# Changes to a nanobody against Archaemetzincin

Target, Archaemetzincin: MTYERVFIRLAAAGDFDKKFLFDFQKELQNTLYDNGIKATCFYNNSGTIEVDKIPSGAYTSHIGKYNTQILFSYGQEKREDSMKKLGKADVLLKVLVIVDVEIFKKGFTGLLFGEAEVGKDIAIISTAPLENHFKSAFLIKERALKEALHELGHTLGLDHCKNPGCAMNVSKDIYDIDEKKKKYCIDCLNILFNGHR

Starting nanobody, numbered sequentially along the chain: EVKLVESGGGLVQPGGSLRLSCAASGFIFSKYLMGWYRQTPGKQRDLVADIWTPDLTMYGDSVKGRFTISRDNTKNTVYLQMNSLKPEDTAVYYCARPRTYRPRGASYWGQGTQVTVSS

Predicted complex (target, then binder):
């Protein structure tokens, strides 16, 4: 088994149950490990769970949703905080911003589950569009893990993929997310570990 | 020149304990992720544990709860405390400064120290 060693700061903002965040942290690490990615996930530099208020100014009242550009800036601040406090290690550090509110980005009118730029260091997911009247906490967590795997995949250099069940498939709704597996396909794994398709 | 020197290996009975040490030189030790790997004949080197800070560590599944990685940045030394040893822990153990990010870097390895768990 080849591996990639990565550190992921989980930047939770909103009104989250700490039990959910604890389970999410552990299961994300396991999910990444099952994909050959040796990840250490943490909420703050001391290893405890930290939940912030959603950054002021992210809410856009005429849209009724939270602007991902402000959430990216929040993630950048968290990354810089960790780089400063943990020293100048030669490590790969990513940030996953986790919010419980609906998000939007300029130029996109569909349901937005998350966002990340390919090869950059900040990923965003929202649990809000993963919830509905008939979904269990278990299903919401499973959907969040799949979306996290997708957005973190972008930060690690993956584009969208059409191979059936791959985490890098485009999802237009929660049913598309439910059809995914918590796995990168072999083509995506080759990009991650060998740098080519 | 990066140099990593392991010590503390040996023969131990099942259920026993060993502590491995790795003396590092040739780089600013506190700056780097350090790790322990092990290799059995015919297999690839496997991660046993690594450490960036005392709070940011990783362990292989088969050693979790039994092994503890630590470091002393004032002594440029990384340690592996191995408790409740099993025959399947028999391997050559390598200290490493592993490559951690994709485009650049090289892994640096020590010469290894043999650990044998047998009655």
């Amino acid at each position: 088994m080849t591996y990639e060693r990565v550190f992921i700061r989980l930047a939770a903002a909103g009104d989250f149950d700490k039990k959910f965040l604890f389970d999410f942290q552990k299961e994300l690490q396991n999910t990444l490990y099952d994909n050959g990615i040796k990840a250490t996930c943490f909420y703050n530099n001391s290893g405890t769970i930290e939940v912030d208020k959603i950054p002021s100014g992210a809410y856009t009242s005429h849209i009724g949703k939270y602007n991902t550009q402000i959430l990216f800036s929040y993630g950048q601040e968290k990354r810089e905080d960790s780089m400063k406090k943990l020293g100048k290690a030669d490590v790969l550090l990513k940030v996953l911003v986790i919010v419980d509110v609906e998000i939007f980005k300029k130029g996109f009118t569909g349901l937005l589950f998350g966002e990340a730029e390919v090869g950059k260091d900040i990923a965003i997911i929202s649990t809000a569009p993963l919830e509905n009247h008939f979904k269990s906490a278990f299903l919401i967590k499973e959907r969040a893990l799949k979306e996290a795997l997708h957005e973190l995949g972008h930060t690690l250099g993956l584009d969208h993929c059409k191979n059936p069940g791959c985490a890098m498939n485009v999802s237009k709704d929660i049913y598309d997310i439910d059809e995914k597996k918590k796995k990168y396909c072999i083509d995506c794994l080759n990009i991650l570990f060998n740098g080519h398709r | 020149e990066v140099k990593l020197v392991e010590s503390g290996g040996g023969l131990v009975q099942p259920g026993g304990s060993l502590r491995l040490s790795c003396a590092a030189s040739g780089f600013i030790f506190s700056k780097y992720l350090m790790g322990w790997y092990r290799q059995t004949p015919g297999k690839q080197r496997d991660l046993v544990a690594d450490i960036w800070t005392p709070d940011l560590t990783m362990y292989g599944d088969s050693v979790k709860g039994r092994f503890t990685i630590s470091r002393d940045n004032t002594k440029n030394t990384v340690y592996l405390q191995m408790n409740s040893l099993k025959p399947e822990d028999t391997a050559v153990y390598y200290c490493a400064r592993p490559r951690t990010y994709r485009p650049r870097g090289a892994s640096y390895w020590g010469q290894g120290t043999q650990v044998t768990v047998s009655s």

All structures and binding effects here are computed rather than measured, so they may be mistaken.

## Design 1: D50A

Problem: What is the expected effect of D50A on binding?

Solution: It is expected to diminish binding greatly. The binder's Asp50, in CDR2, lies against the target's Arg5 and forms a salt bridge with it. Alanine cannot pair with that positive charge, which probably explains why no reliable bound structure emerges. The starting nanobody remains the baseline.

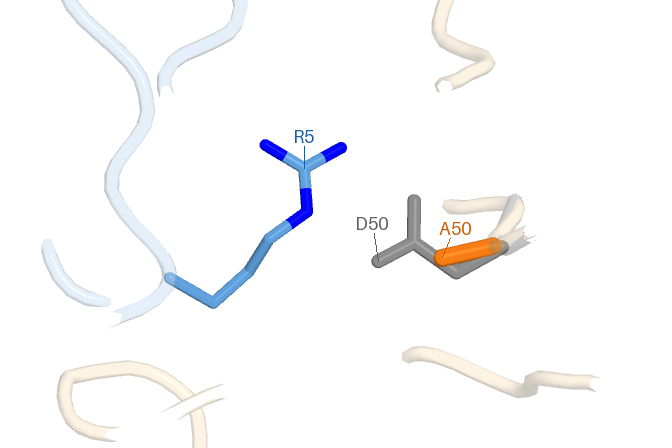
D50A laid onto the earlier pose beside the target's Arg5, with the old side chain gray, the new one orange and the target blue. The close-ups each come from a single predicted structure, whose polar contacts are dashed; the text counts only contacts that most of the models share.

## Design 2: L33Q

Problem: Is L33Q favourable or unfavourable for binding?

Solution: Strongly unfavourable, by prediction. The binder's Leu33, in CDR1, rests against the target's Phe7, whereas the glutamine variant cannot be placed with confidence. A polar amide is probably a poor partner for that hydrophobic ring. Leu33 stays.

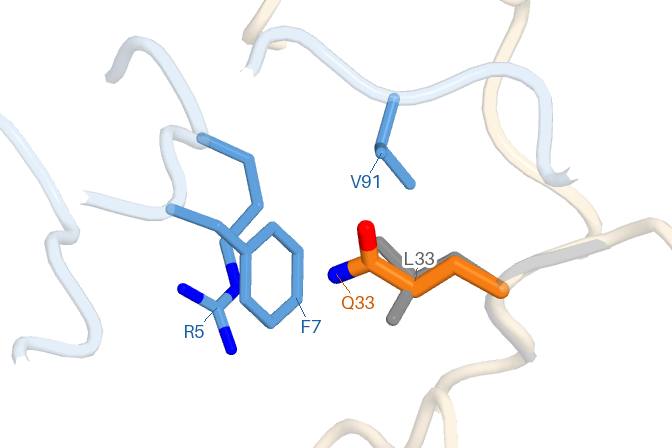
L33Q laid onto the earlier pose, with the target's Arg5, Phe7 and Val91.

## Design 3: M58Q

Problem: Does M58Q hurt binding?

Solution: Yes, predicted binding suffers badly. The binder's Met58, in CDR2, lies along the target's Arg5 and Lys38; with glutamine, the binding mode becomes uncertain. Both target residues carry their charges on long hydrocarbon stems, which may prefer a nonpolar neighbour. Met58 stays.

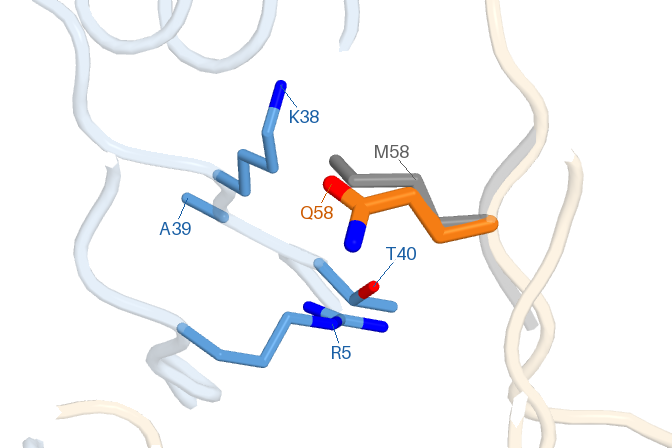
M58Q laid onto the earlier pose, with the target's Arg5, Lys38, Ala39 and Thr40.

## Design 4: P103D

Problem: Is binding lost with P103D?

Solution: No, it is predicted to improve. Neither proline nor aspartate at this CDR3 position touches the target consistently here, so the contacts do not explain the gain. P103D joins the baseline.

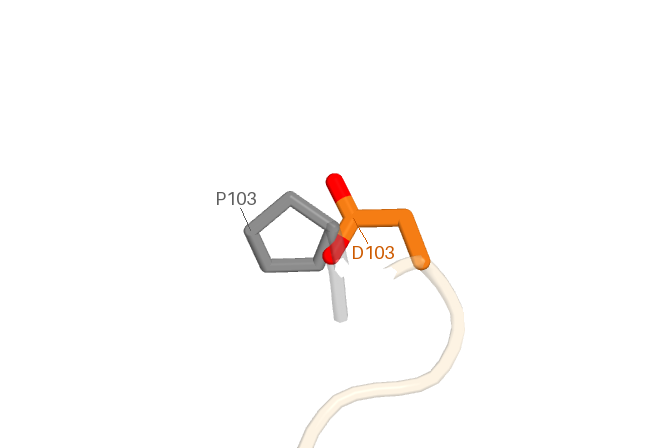
P103D, with no target residue near enough to draw.

## Design 5: D55E

Problem: How is D55E expected to affect binding?

Solution: It is expected to have essentially no effect. The binder's Asp55, in CDR2, touches Ser46 in a target loop, and the longer glutamate also reaches Gly47. Elsewhere, the binder's Leu56 meets the target's Phe7 and its Arg99 forms a salt bridge with the target's Glu4, while its Tyr101 leaves the target's Asp90. These shifts bring no clear advantage, so Asp55 stays.

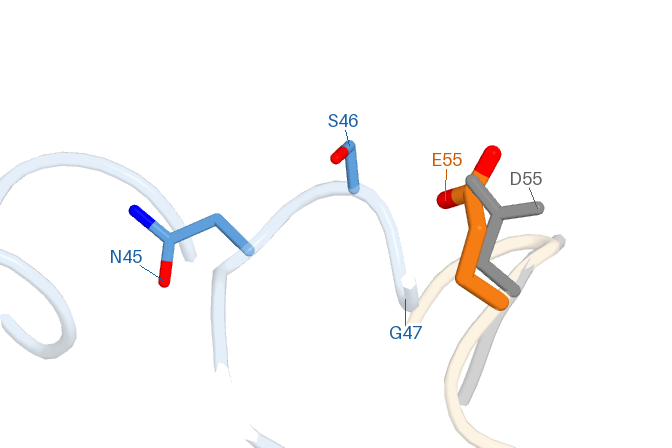
D55E beside the target's Asn45, Ser46 and Gly47.

## Design 6: R102G

Problem: Does R102G favour or disfavour binding?

Solution: It heavily disfavours modelled binding. The binder's Arg102, in CDR3, contacts the target's Thr2 and Leu192 and hydrogen bonds to the backbone of Ile191 and Leu192. Glycine yields no dependable complex, plausibly because it removes those side-chain contacts and loosens the loop. Arg102 stays.

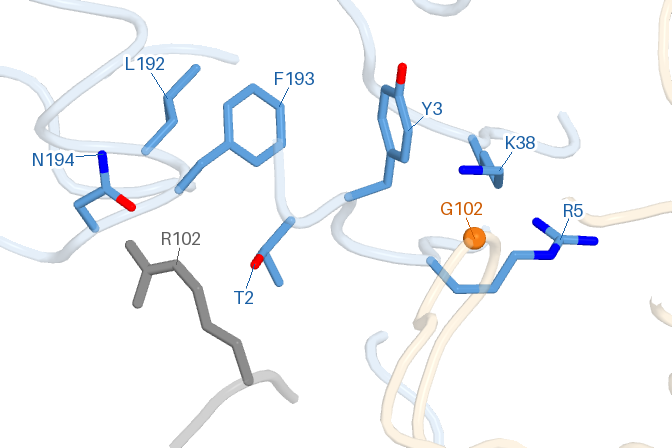
R102G laid onto the earlier pose, with target residues including Thr2, Tyr3, Leu192 and Phe193.

## Design 7: L33F

Problem: Does L33F harm binding?

Solution: Yes, the predicted harm is severe. The binder's Leu33 sits against the target's Phe7, and phenylalanine in its place leaves no convincing pose. Since glutamine also fares badly, the site seems to need both nonpolar character and a modest size. The baseline keeps leucine.

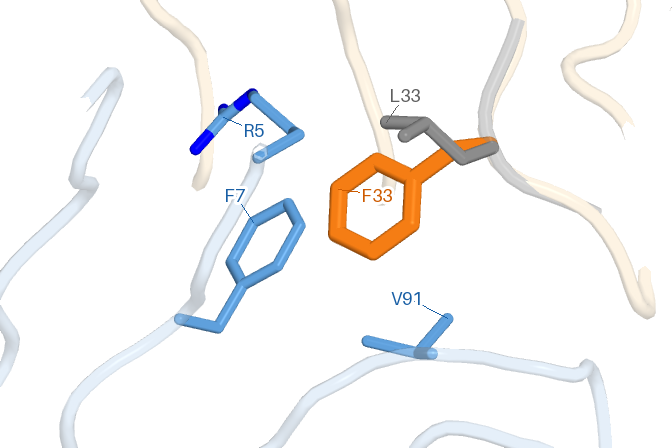
L33F laid onto the earlier pose, with the target's Arg5, Phe7 and Val91.

## Design 8: W52M

Problem: Does binding decline with W52M?

Solution: No, a large gain is predicted. The binder's Trp52, in CDR2, contacts the target's Phe7, Leu86 and Val91 and hydrogen bonds to the Leu86 backbone. Methionine keeps Phe7 and Val91, gives up Leu86 and adds Ala89.

The binder's Leu56 also trades the target's Leu86 for Phe7. In CDR1, Lys31 gains a backbone hydrogen bond with the target's Asp90, and the binder's Tyr32 settles against that same residue. A slimmer, flexible side chain may fit this hydrophobic patch better and let CDR1 approach. W52M is carried forward with P103D.

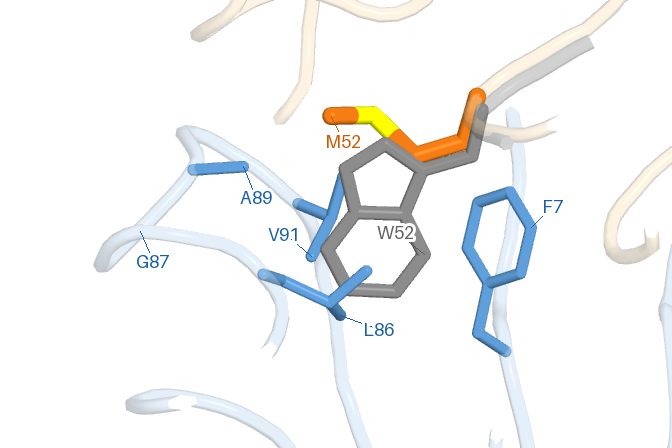
W52M among the target's Phe7, Leu86, Gly87, Ala89 and Val91.

## Design 9: T57H

Problem: What effect on binding is expected from T57H?

Solution: It is expected to enhance binding. Threonine and histidine at this CDR2 position make the same backbone hydrogen bond to the target's Thr40. The binder's Tyr101 gains contact with the target's Tyr3, but nothing local accounts for the improvement. The baseline becomes P103D/W52M/T57H.

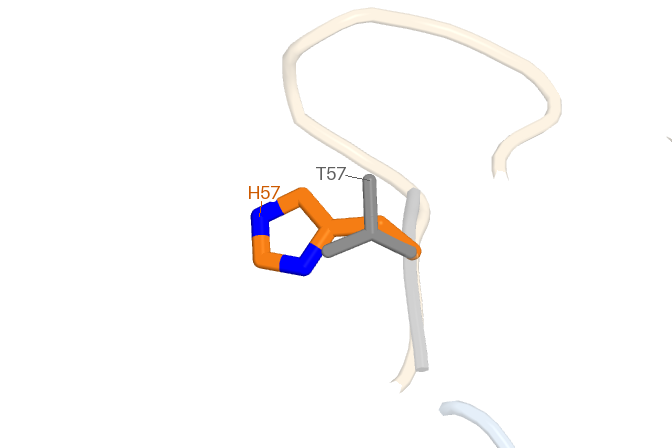
T57H, with no target residue close enough to show.

## Design 10: M58Y

Problem: Is M58Y favourable or unfavourable?

Solution: Unfavourable for predicted binding. In this baseline, the binder's Met58 touches the target's Arg5, Tyr33 and Lys38. Tyrosine keeps the first two but loses Lys38, perhaps because a rigid ring cannot follow the surface as methionine does. Met58 stays.

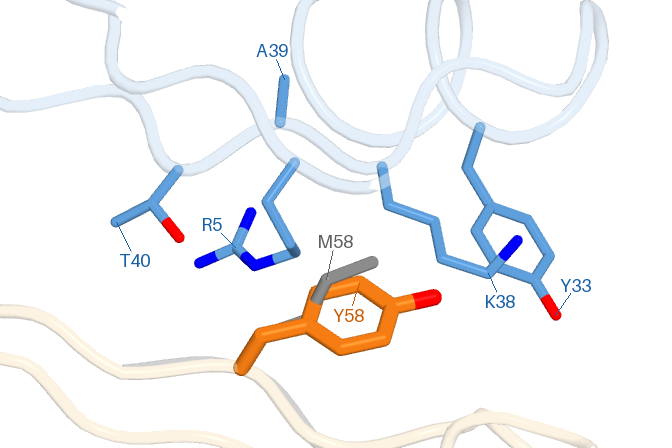
M58Y with the target's Arg5, Tyr33, Lys38, Ala39 and Thr40.

## Design 11: M58D

Problem: Does M58D hurt binding?

Solution: Yes, computed binding falls sharply. Where the binder's Met58 spans the target's Arg5, Tyr33 and Lys38, aspartate gives no trustworthy arrangement. An acid might seem suited to two basic neighbours, but the changes at this position suggest that nonpolar packing matters more than charge pairing. The baseline is unchanged.

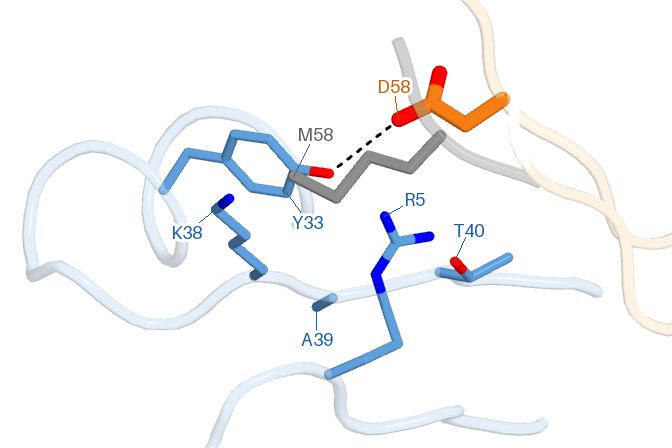
M58D with target residues including Arg5, Tyr33 and Lys38.

## Design 12: R102N

Problem: Is binding lost with R102N?

Solution: Yes, predicted binding declines. The binder's Arg102 now hydrogen bonds to the backbone of the target's Thr2 and Tyr3, lies against Tyr3, Glu4 and Phe193, and forms a salt bridge with Glu4. Asparagine instead hydrogen bonds to the target's Asp90, while the binder's Tyr101 gains a hydrogen bond to the target's Tyr3. A short, neutral side chain apparently cannot replace arginine's reach and charge. Arg102 stays.

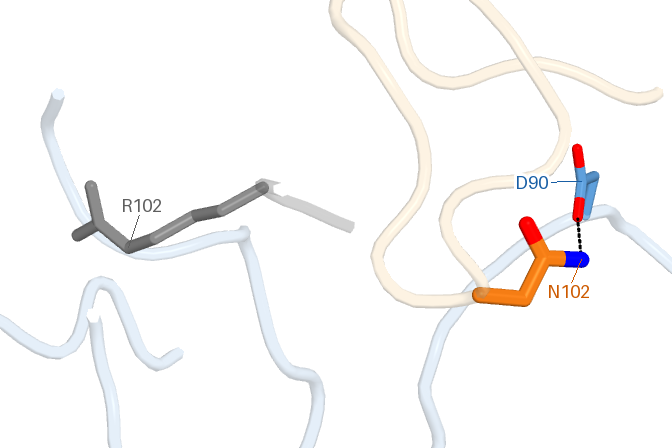
R102N beside the target's Asp90, with the old binder laid onto the new pose.

## Design 13: D55G

Problem: What is D55G expected to do to binding?

Solution: It is expected to diminish binding. The binder's Asp55 rests on the target's Ser46 and Gly47, while glycine makes no lasting contact. Given that glutamate is tolerated, having a side chain that reaches this loop seems more important than its exact length. Asp55 stays.

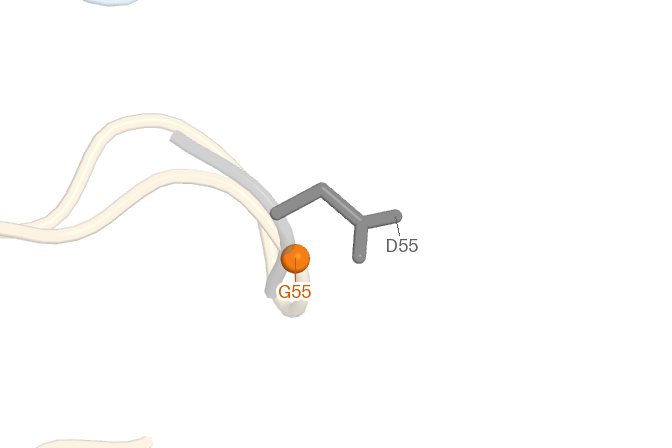
D55G, with the old binder laid onto the new pose and no target residue near enough to draw.

## Design 14: H57D

Problem: Does H57D work for or against binding?

Solution: Against it, according to the prediction. The binder's backbone hydrogen bond to the target's Thr40 survives the change, so the contacts leave the decline unexplained. His57 stays.

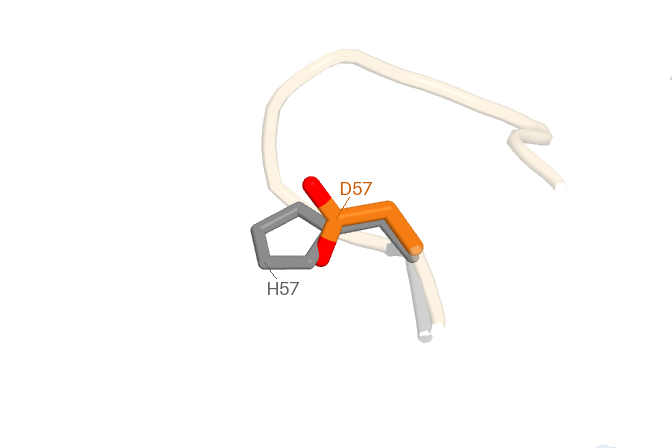
H57D, with no target residue close enough to appear.

## Design 15: K31T

Problem: Does K31T impair binding?

Solution: Yes, it greatly impairs predicted binding. Threonine keeps the backbone hydrogen bond between the binder's Lys31 position and the target's Asp90, and adds contact with the target's Lys88. However, the binder's Tyr32 loses its contact with Asp90. Branching near the backbone may shift CDR1, though this is only an inference. Lys31 stays.

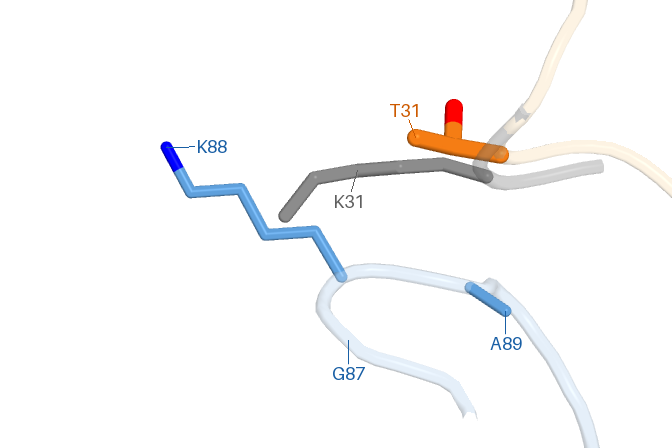
K31T beside the target's Gly87, Lys88 and Ala89.

## Design 16: M52I

Problem: Is binding lost with M52I?

Solution: No, it is predicted to be preserved. Like the binder's Met52, isoleucine touches the target's Phe7, Ala89 and Val91, and it adds Leu86. The binder's Arg102 gains packing against the target's Thr2, while its Asp55 loses the target's Gly47. The patch appears to accept either medium-sized hydrophobic residue. With no clear gain, Met52 stays.

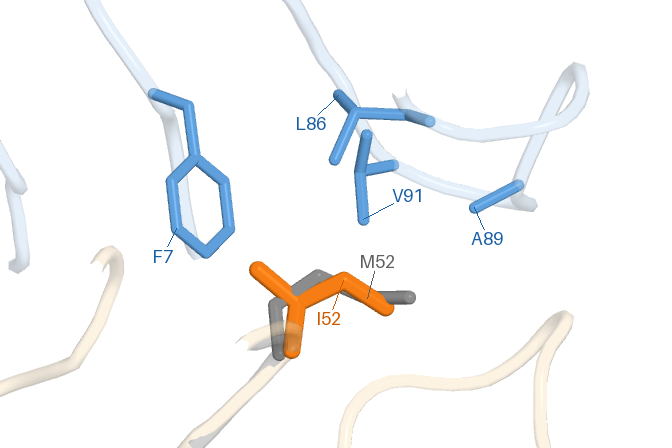
M52I among the target's Phe7, Leu86, Ala89 and Val91.

## Design 17: K31R

Problem: What is the expected effect of K31R?

Solution: It is expected to weaken binding. Arginine retains both the positive charge and the backbone hydrogen bond with the target's Asp90, while the binder's Asp55 loses touch with the target's Gly47. Charge alone seems insufficient, and the contacts do not clearly explain the preference for lysine. Lys31 stays.

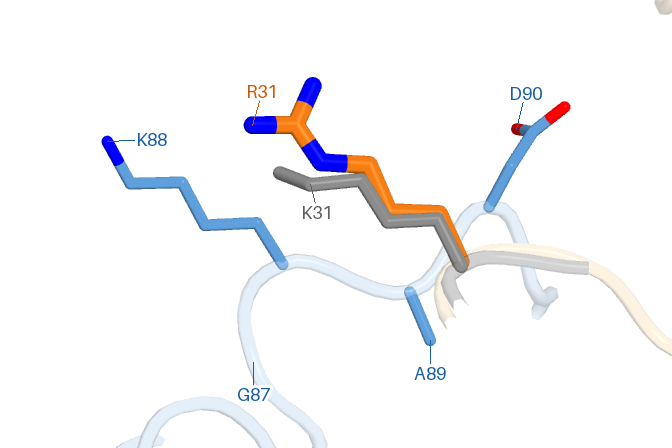
K31R beside the target's Gly87, Lys88, Ala89 and Asp90.

## Design 18: R102G

Problem: On the current baseline, is R102G favourable or unfavourable?

Solution: Very unfavourable for modelled binding. Glycine removes the binder side chain that contacts the target's Tyr3 and Phe193 and pairs with Glu4, and again no reliable complex emerges. Arginine appears to anchor CDR3 in both baselines, although its partners differ. Arg102 stays.

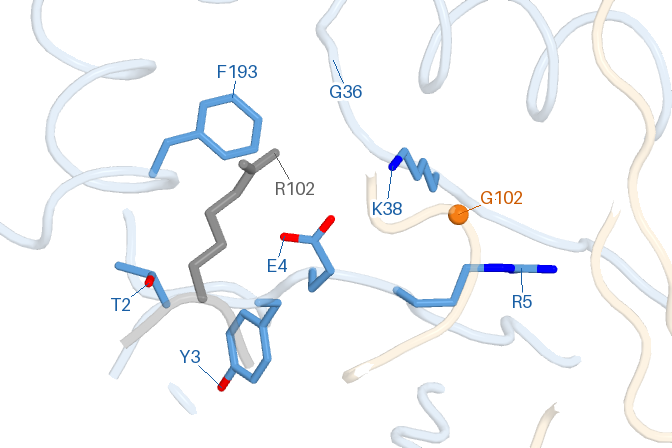
R102G laid onto the earlier pose, with target residues including Thr2, Tyr3, Glu4 and Phe193.

## The final design: W52M/T57H/P103D

The best design overall carries W52M/T57H/P103D. It is predicted to bind far better than the starting nanobody, and its interface is modelled with confidence.

Final sequence: EVKLVESGGGLVQPGGSLRLSCAASGFIFSKYLMGWYRQTPGKQRDLVADIMTPDLHMYGDSVKGRFTISRDNTKNTVYLQMNSLKPEDTAVYYCARPRTYRDRGASYWGQGTQVTVSS

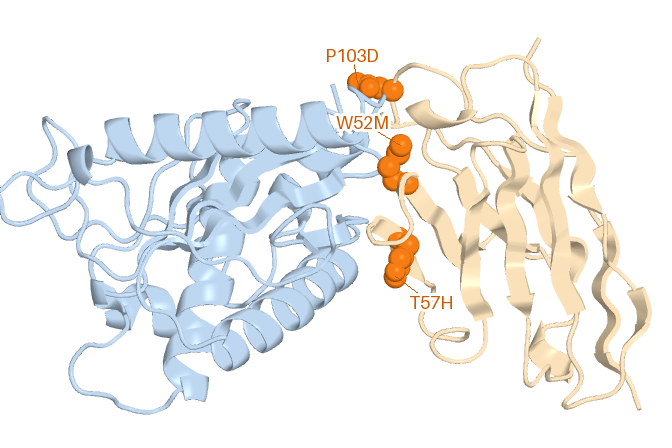
The whole final complex, with the target pale blue, the binder pale orange and the side chains changed by W52M/T57H/P103D as orange spheres.

## What this target wants from a binder

The predictions favour an interface centred on the target's Arg5 and Phe7. The binder's Asp50 supplies the salt bridge to Arg5, and its Met58 adds flexible, nonpolar packing. Around Phe7, the binder does best with leucine at 33 and methionine or isoleucine at 52.

In CDR3, the predictions favour a long, positive Arg102 beside the target's Tyr3 and Glu4. They also favour Asp103, which in the final model touches the target's Met1 and Thr2. Binder position 55 accepts aspartate or glutamate against the target's Ser46 loop. The binder's Lys31 and His57 bond through their backbones, yet their side chains matter for reasons that remain unclear.

On the binder, the predictions argue against alanine at 50, glutamine or phenylalanine at 33, bulky tryptophan at 52, and glutamine, aspartate or tyrosine at 58. They also disfavour glycine at 55, aspartate at 57, threonine or arginine at 31, and shortening Arg102.